Researcher: The target is the pyridoxamine 5'-phosphate oxidase N-terminal domain-containing protein from a Cloacimonadota bacterium.

Target sequence: MFENIKQEIFSQFKEMQTVFFATCDNERPYVRPMLLLYVNDKFLVATGTEDAKTPQLKINPNFEFCYFIEKDSGHGYIRGTGRVEFIQDIQIRKHFIDKFSYIRHYWQEPEDPSYILLQLHVDSFEYMRPGEQTSEKVQL

Starting minibinder: NDEEEKEVEAAIEAMKAYAKALKKKGKSKMKRPRFSNYAEAKKHVKMIEEIAKEQPELSAEDLIALFFGFQ

Predicted structure:
Amino acid sequence: MFENIKQEIFSQFKEMQTVFFATCDNERPYVRPMLLLYVNDKFLVATGTEDAKTPQLKINPNFEFCYFIEKDSGHGYIRGTGRVEFIQDIQIRKHFIDKFSYIRHYWQEPEDPSYILLQLHVDSFEYMRPGEQTSEKVQL
Amino acid sequence: NDEEEKEVEAAIEAMKAYAKALKKKGKSKMKRPRFSNYAEAKKHVKMIEEIAKEQPELSAEDLIALFFGFQ
């Protein structure tokens, strides 16, 4: 059951989807919509160095995202909690520019200092299956 | 499909309306606007239009998240 629920959780993600992404400034939470990337079983987001979330994550790398799911069976969600890693590897940064035209519109060069690529290292999920009234917590 | 295309068009029209709200009397009545002025917002709307053409798999929600996601 535990491994089956992990497979079910990962199966809910497409290559790109909107999530609500939370960060902290000391004790104050902030949340905004972001495009979550799911590539080769890794979660990433691209953002700008000028965005308020960037200095927040440099001081406190903890995040939570909420992915709202709507199916014919009802509503559900996945909350993913963990820490970010700032990706410095030039070949990885170039790969995402080449792969996603929307990234390429904002940043053309992998060395651009305004280009922030974050890998999201998820420690745990909270999953409410669409149409159910309770959630399950999964430690990774 | 036609429904998804209509949603994308509506989202882009909403972004254009947002940009035009920054134009009124040279400044916005919004308390915390995403963009400093109309020219900046309009440039971003044009970018979103190009992205939507190049990545038709992006939903209206995804484009809205991109338009506001750098905060």
């Amino acid at each position: 059951m535990f491994e089956n629920i992990k497979q079910e959780i990962f199966s809910q993600f497409k290559e790109m989807q909107t999530v609500f992404f939370a960060t902290c400034d000391n004790e104050r939470p902030y949340v905004r919509p972001m495009l979550l990337l799911y590539v080769n079983d890794k979660f990433l987001v691209a953002t700008g160095t000028e965005d308020a979330k960037t200095p927040q994550l440099k001081i406190n790398p903890n995040f939570e995202f909420c992915y709202f799911i709507e199916k014919d069976s009802g509503h559900g969600y996945i909350r993913g909690t963990g820490r970010v890693e700032f990706i410095q590897d030039i070949q990885i940064r170039k790969h995402f520019i080449d792969k996603f035209s929307y990234i390429r519109h904002y940043w053309q060069e992998p060395e651009d200092p305004s280009y922030i690529l974050l890998q999201l290292h998820v420690d745990s999920f909270e999953y409410m299956r669409p149409g159910e009234q309770t959630s399950e917590k999964v430690q990774l | 499909n036609d429904e998804e295309e209509k949603e994308v068009e509506a989202a882009i029209e909403a972004m254009k309306a947002y940009a035009k709200a920054l134009k009124k009397k040279g400044k916005s009545k919004m308390k915390r606007p995403r963009f400093s002025n109309y020219a900046e917002a309009k440039k971003h709307v044009k970018m979103i239009e190009e992205i939507a053409k190049e990545q038709p798999e992006l939903s209206a929600e995804d484009l809205i998240a991109l338009f506001f996601g750098f905060q």

Modeller: All structures and binding effects here are computed rather than measured, so they may be mistaken.

Researcher: What do I51N and E54Y do in the binder's second helix?

Modeller: Ile51 packs against the target's Tyr102 and His105, while Glu54 hydrogen-bonds to its Ser101 and His105. The variant ranks far worse, with no reliable pose. A polar asparagine probably suits those rings poorly, and tyrosine may not reproduce the carboxylate's bonds. The starting design remains the parent.

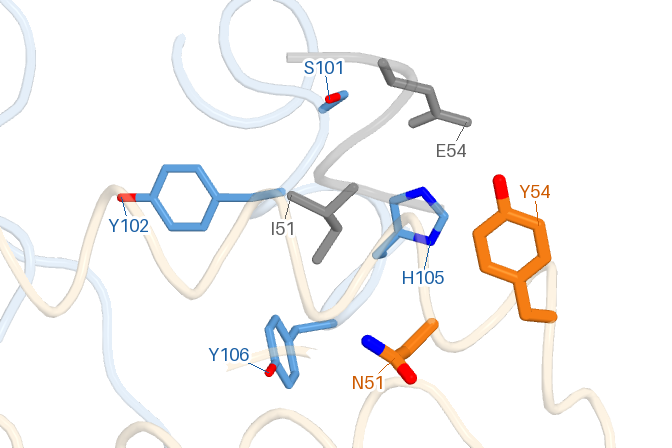
I51N and E54Y, overlaid on the parent's pose near target Ser101, Tyr102, His105 and Tyr106, with old side chains gray, new ones orange and target residues blue. Each close-up shows one of several predicted models, with close polar atoms joined by dashes; some don't hold up in repeat predictions, and the text doesn't count them.

Researcher: How about E4Q, E5K, M30S and Q55M?

Modeller: Only Gln55, in a loop, has steady contacts, hydrogen-bonding to the target's Ser101 and the backbone of Tyr102. This set comes out ahead in the prediction and becomes the parent. Met55 trades those bonds for packing on target Met16, Ser101 and Tyr102, while the other three stay off the interface. A flexible, nonpolar chain plausibly suits that patch, though its contribution is not isolated.

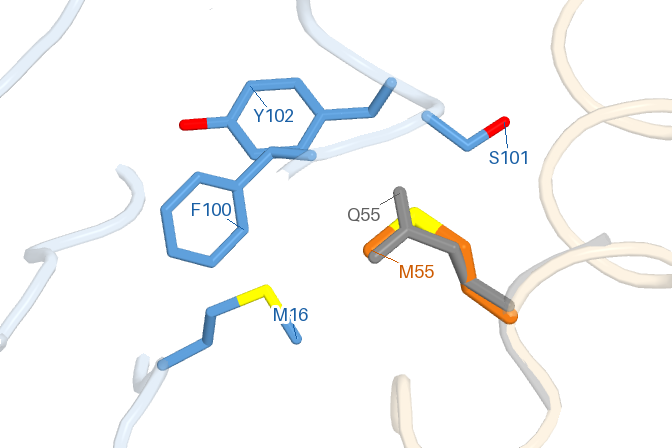
Q55M beside target Met16, Phe100, Ser101 and Tyr102.

Researcher: What happens with K20E, K25A, R34F and F70G?

Modeller: The lysines make no lasting contact. In the binder's loops, Arg34 grazes target Tyr106, and Phe70 rests on Thr47, Asp51 and Tyr106. Predicted affinity falls, so the parent stays. Phe34 finds no steady partner, and Gly70 only brushes target Asp51, Ala52 and Lys53. Contact is lost at both positions, but the cause cannot be assigned to one substitution.

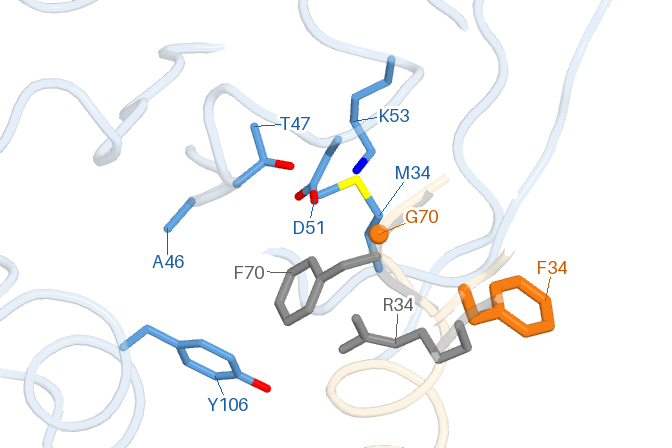
F70G and R34F with target Met34, Thr47, Asp51, Lys53 and Tyr106.

Researcher: And D62E with L66Q, in the third helix?

Modeller: Asp62 hydrogen-bonds to both the side chain and backbone of target Thr18 and packs on Leu35. Leu66 lies against target Leu35 and Tyr102, with a backbone bond to Tyr106. The pair underperforms badly in silico, yielding no dependable pose, and is dropped. Glutamate keeps the charge but may overreach Thr18, while glutamine puts a polar amide against a hydrophobic surface.

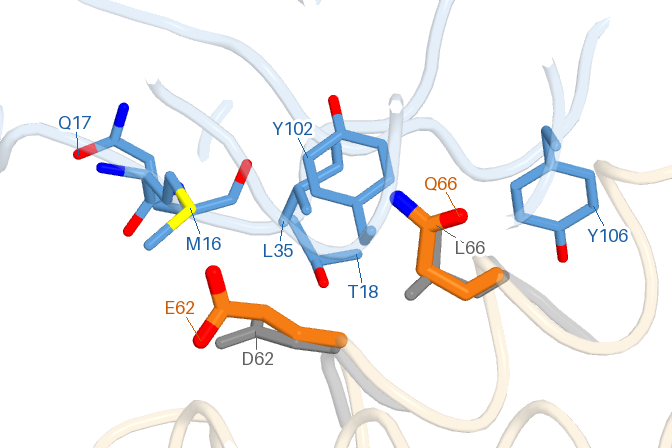
L66Q and D62E, overlaid on the parent's pose near target Thr18, Leu35, Tyr102 and Tyr106.

Researcher: What comes of E54N, E61Q, D62S and Q71Y?

Modeller: Glu54 bonds to target Ser101 and His105, Glu61 and Asp62 engage Thr18, and the terminal Gln71 skims the target around Ala52. The result ranks far below the parent. Asn54 keeps His105 but loses Ser101, Gln61 only packs on Thr18, and Ser62 hardly reaches it. The binder's His44, Met47 and Met55 also lose contacts. Tyr71 adds backbone bonds to target Arg32 and Lys53, apparently too little to compensate.

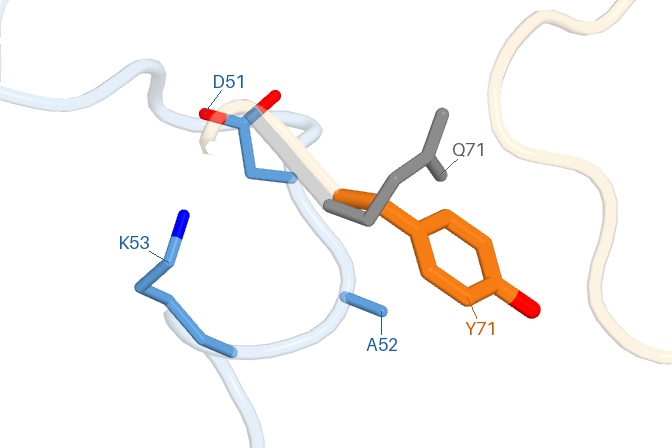
Q71Y beside target Asp51, Ala52 and Lys53.

Researcher: How does a round of M47T, I48E, D62A and L66Y fare?

Modeller: Met47 packs on target His105 and Tyr106, and Ile48 grazes Tyr106. Asp62 holds the target's Thr18, and Leu66 covers its Leu35 and Tyr102. Predicted affinity falls sharply, and no convincing pose emerges. Alanine has no side-chain hydrogen bonds to offer, threonine is shorter than methionine, and tyrosine may crowd the leucine's space. The parent is unchanged.

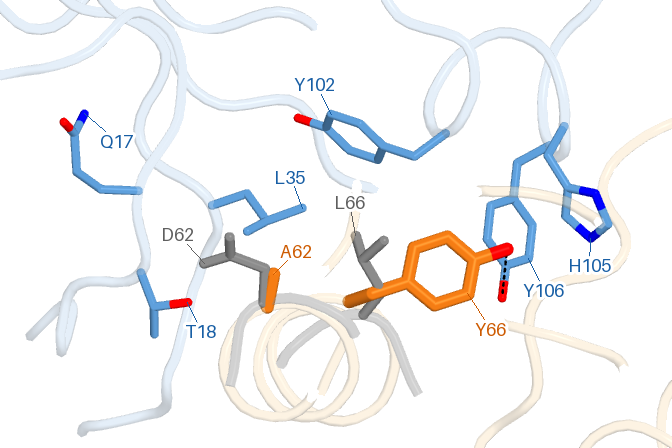
L66Y and D62A with target Thr18, Leu35, Tyr102, His105 and Tyr106.

Researcher: What about E50S, E54Q, D62Q and F70Y?

Modeller: The binder's Glu50 lightly touches target His105, Glu54 and Asp62 bond at Ser101 and Thr18 respectively, and Phe70 packs on Thr47, Asp51 and Tyr106. This variant comes out far behind in the prediction, without a trustworthy pose, and is set aside. Amides may be poor stand-ins for the two hydrogen-bonding carboxylates, although the serine or tyrosine could also contribute.

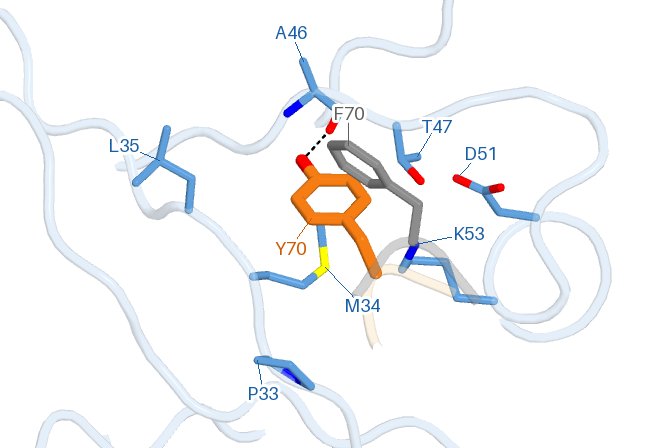
F70Y among target Pro33, Met34, Leu35, Thr47, Asp51 and Lys53.

Researcher: Suppose the binder takes E50R, E54P, E57A and L58F?

Modeller: Glu50 and Glu54 face target His105, with Glu54 also bonding to Ser101, while the loop residues Glu57 and Leu58 pack on target Met16. The combination is predicted to diminish binding greatly, and the complex cannot be placed with confidence. Proline removes those side-chain bonds and tends to disrupt helices, making it a suspect. The parent stays.

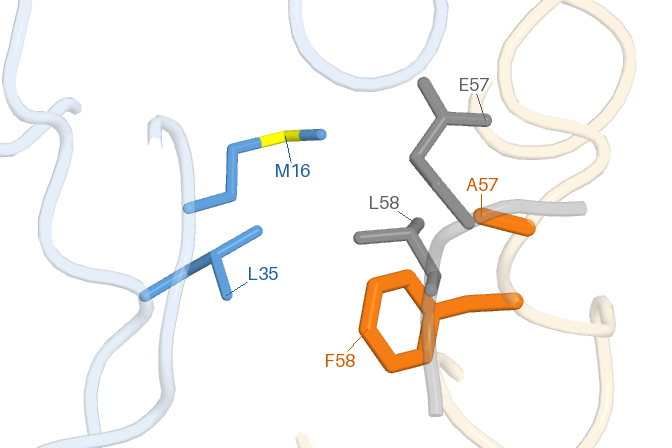
L58F and E57A, overlaid on the parent's pose near target Met16 and Leu35.

Researcher: What do S28L and G69S change?

Modeller: Ser28 has no steady contact, and Gly69, in the third helix, grazes target Arg32 and Pro33. The pair ranks about level with the parent and is not kept. Leu28 stays clear, while Ser69 packs on target Met34 and makes a backbone bond to Lys53. Binder Phe35 and Ala65 gain packing, but Leu66 loses its bond to target Tyr106. A small side chain seems tolerable at 69.

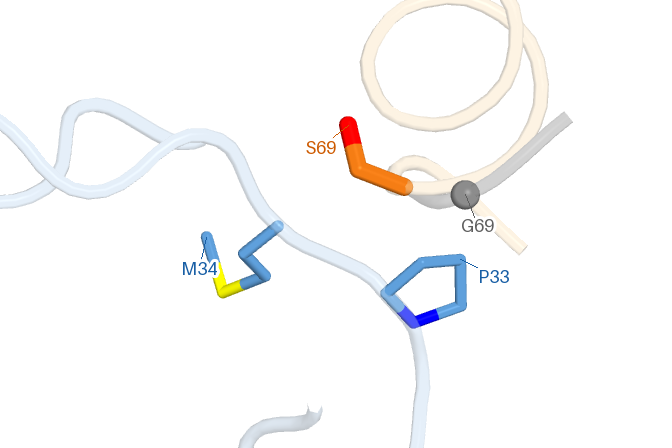
G69S beside target Pro33 and Met34.

Researcher: And Q4L, I48L, S59T and F70G?

Modeller: Gln4 and Ser59 lack steady partners, Ile48 brushes target Tyr106, and Phe70 packs on that ring, Thr47 and Asp51. Predicted affinity is essentially unchanged, so the parent stands. Leu4, Leu48 and Thr59 behave like their predecessors, while Gly70 forms a backbone-to-backbone hydrogen bond with target Ala52. That may offset the lost packing, suggesting the phenylalanine is dispensable.

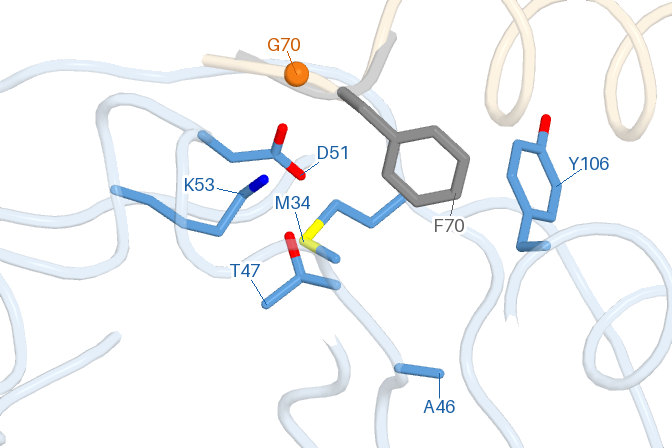
F70G with target Met34, Ala46, Thr47, Asp51, Lys53 and Tyr106.

Researcher: Where do E50Y, E57Y, A65G and F70Y lead?

Modeller: Binder Glu50 skims target His105, Glu57 packs on Met16, Ala65 sits on Pro33, and Phe70 lies against Thr47, Asp51 and Tyr106. The design ranks much worse and is discarded, with no credible pose to inspect. Glycine may loosen the third helix and give up the Pro33 packing, or the added tyrosines may fit poorly.

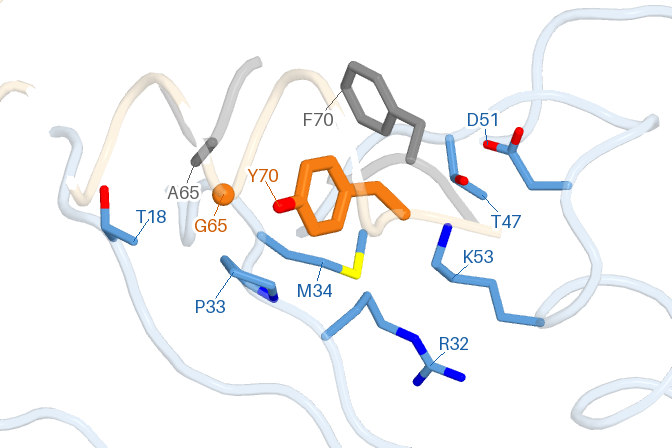
F70Y and A65G with target Thr18, Pro33, Met34, Thr47, Asp51 and Lys53.

Researcher: What is the effect of M47R and L58V?

Modeller: Met47 lies across target His105 and Tyr106, and Leu58 against target Met16. Together the substitutions are predicted to diminish binding severely, leaving the pose uncertain and the parent in place. Arginine brings charge to a nonpolar contact, and the shorter valine may fall short of Met16.

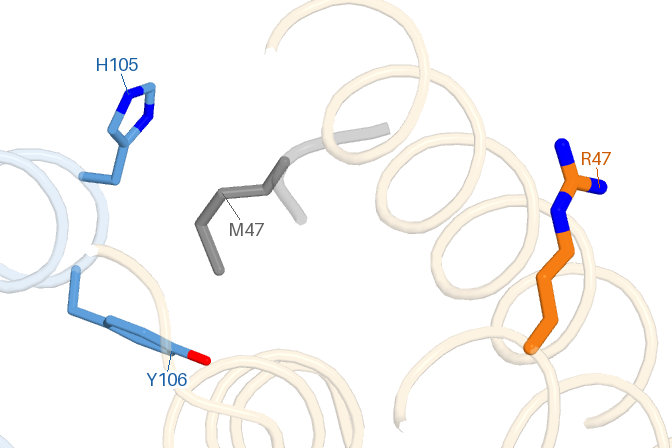
M47R, overlaid on the parent's pose near target His105 and Tyr106.

Researcher: How about R32N with F70G?

Modeller: The binder's Arg32, in a loop, only grazes target Ala52, and Phe70 packs on target Thr47, Asp51 and Tyr106. This pair outperforms the parent by a wide margin in silico and replaces it. Asn32 packs on the target's Glu50 and hydrogen-bonds to its Asp51. Gly70 bonds backbone to backbone with target Ala52, and binder Arg34 now packs on Tyr106.

F70G brought no gain in its earlier combinations, which points to Asn32 or to the pairing. Removing the ring may let the short amide reach this acidic target loop, but R32N is not tested alone.

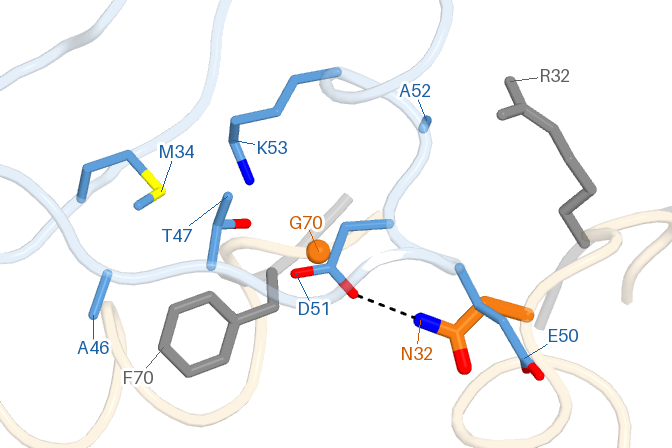
F70G and R32N with target Thr47, Glu50, Asp51, Ala52 and Lys53.

Researcher: What do H44I, M47N, M55V and G70M do to this parent?

Modeller: His44 hydrogen-bonds to and packs on target Tyr106, Met47 covers His105 and Tyr106, Met55 spans Met16, Ser101 and Tyr102, and Gly70 bonds to Ala52. Predicted affinity drops steeply, with no well-defined pose, so none is carried forward. Isoleucine cannot make histidine's bond, asparagine and valine have less reach than methionine, and Met70 may crowd the target loop.

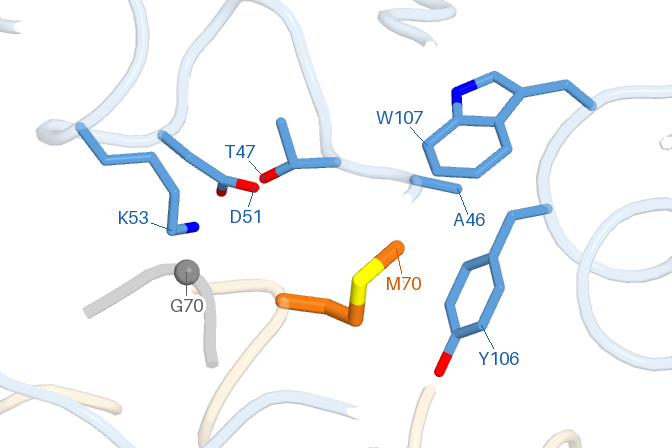
G70M among target Ala46, Thr47, Asp51, Lys53, Tyr106 and Trp107.

Researcher: And I48V with E57H?

Modeller: Ile48 lightly touches target Tyr106, and Glu57 packs on target Met16. The variant comes out far behind in the prediction and is dropped. Both new residues keep those contacts, and Gln71 gains a backbone bond to target Lys53. Yet Asn32 loses target Glu50 and Asp51, and Arg34 loses Tyr106. Those losses may matter, but the local contacts do not explain them.

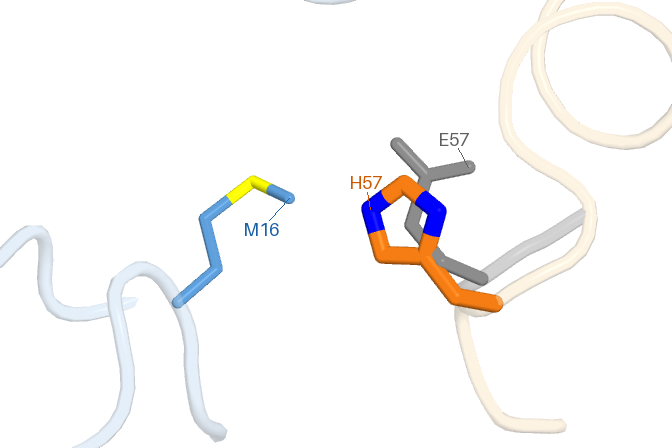
E57H beside target Met16.

Researcher: What follows from A65M and G69Q?

Modeller: Ala65 packs on target Pro33 and Met34, and Gly69 makes a backbone bond to target Lys53. The pair ranks far worse, so the parent holds. Met65 retains only Pro33, and Gln69 instead bonds to and packs on target Tyr106. Binder Glu54 and Met55 gain packing, but Glu57 nears the like-charged target Glu15, and the Asn32 and Arg34 contacts vanish. The larger side chains probably shift how the binder sits.

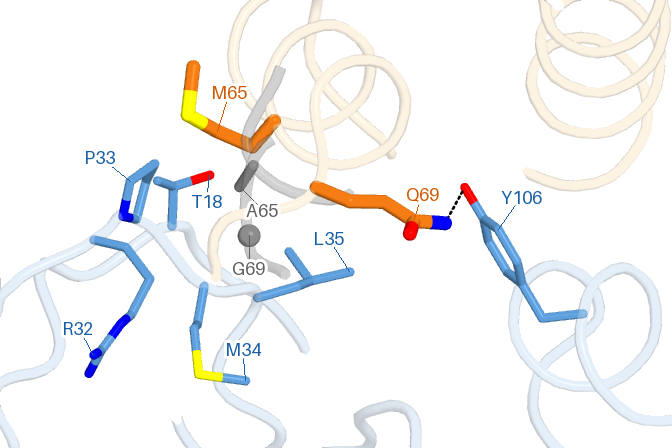
A65M and G69Q with target Thr18, Pro33, Met34, Leu35 and Tyr106.

Researcher: What about R34H and Q71I?

Modeller: Arg34 packs on target Tyr106, and Gln71 brushes the target's Arg32 and Ala52. This design underperforms heavily in silico and is not kept. His34 has no steady contact, and although Ile71 makes backbone bonds to target Arg32 and Lys53, binder Asn32 again loses its partners. Arginine's reach may help hold that binder loop in place.

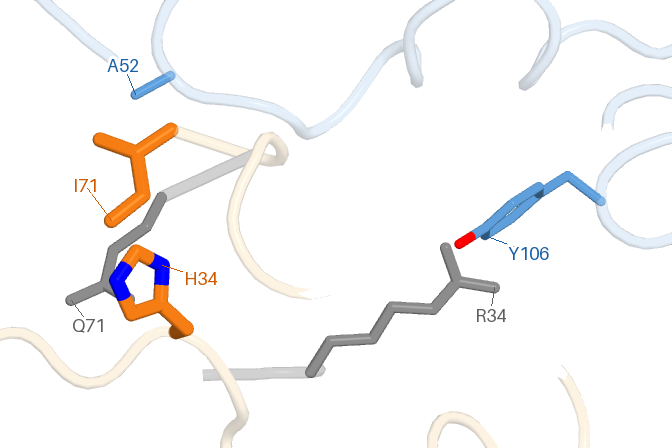
Q71I and R34H with target Ala52 and Tyr106.

Researcher: Which design ranks best overall, and what does this target want?

Modeller: The best carries E4Q, E5K, M30S, Q55M, R32N and F70G. It ranks far above the start, with a confidently predicted interface.

Final sequence: NDEQKKEVEAAIEAMKAYAKALKKKGKSKSKNPRFSNYAEAKKHVKMIEEIAKEMPELSAEDLIALFFGGQ

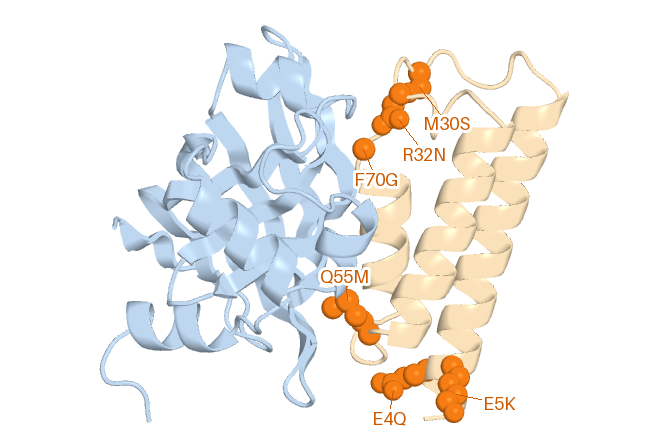
The final complex, with the target pale blue, the binder pale orange and side chains that differ from the start as orange spheres.

Modeller: Every round combines substitutions, so single-position preferences are inferences. Against the target helix bearing Ser101, Tyr102, His105 and Tyr106, the predictions favor nonpolar Met47, Ile51, Met55 and Leu66, with His44 and Glu54 supplying hydrogen bonds. On the target's strands, they favor Leu58 against Met16, the short carboxylate of Asp62 at Thr18, and a small Ala65 over Pro33 and Met34. At the target loop from Glu50 to Lys53, they favor the amide of Asn32 paired with Gly70, with a small residue at 69 and Arg34 reaching Tyr106.

The predictions argue against polar or charged replacements for the nonpolar core, replacing Glu54 or Asp62, and adding bulk at 65 and 69. Even modest substitutions at the edge call for caution, since variants that lose the Asn32 contacts rank far worse despite gaining hydrogen bonds elsewhere.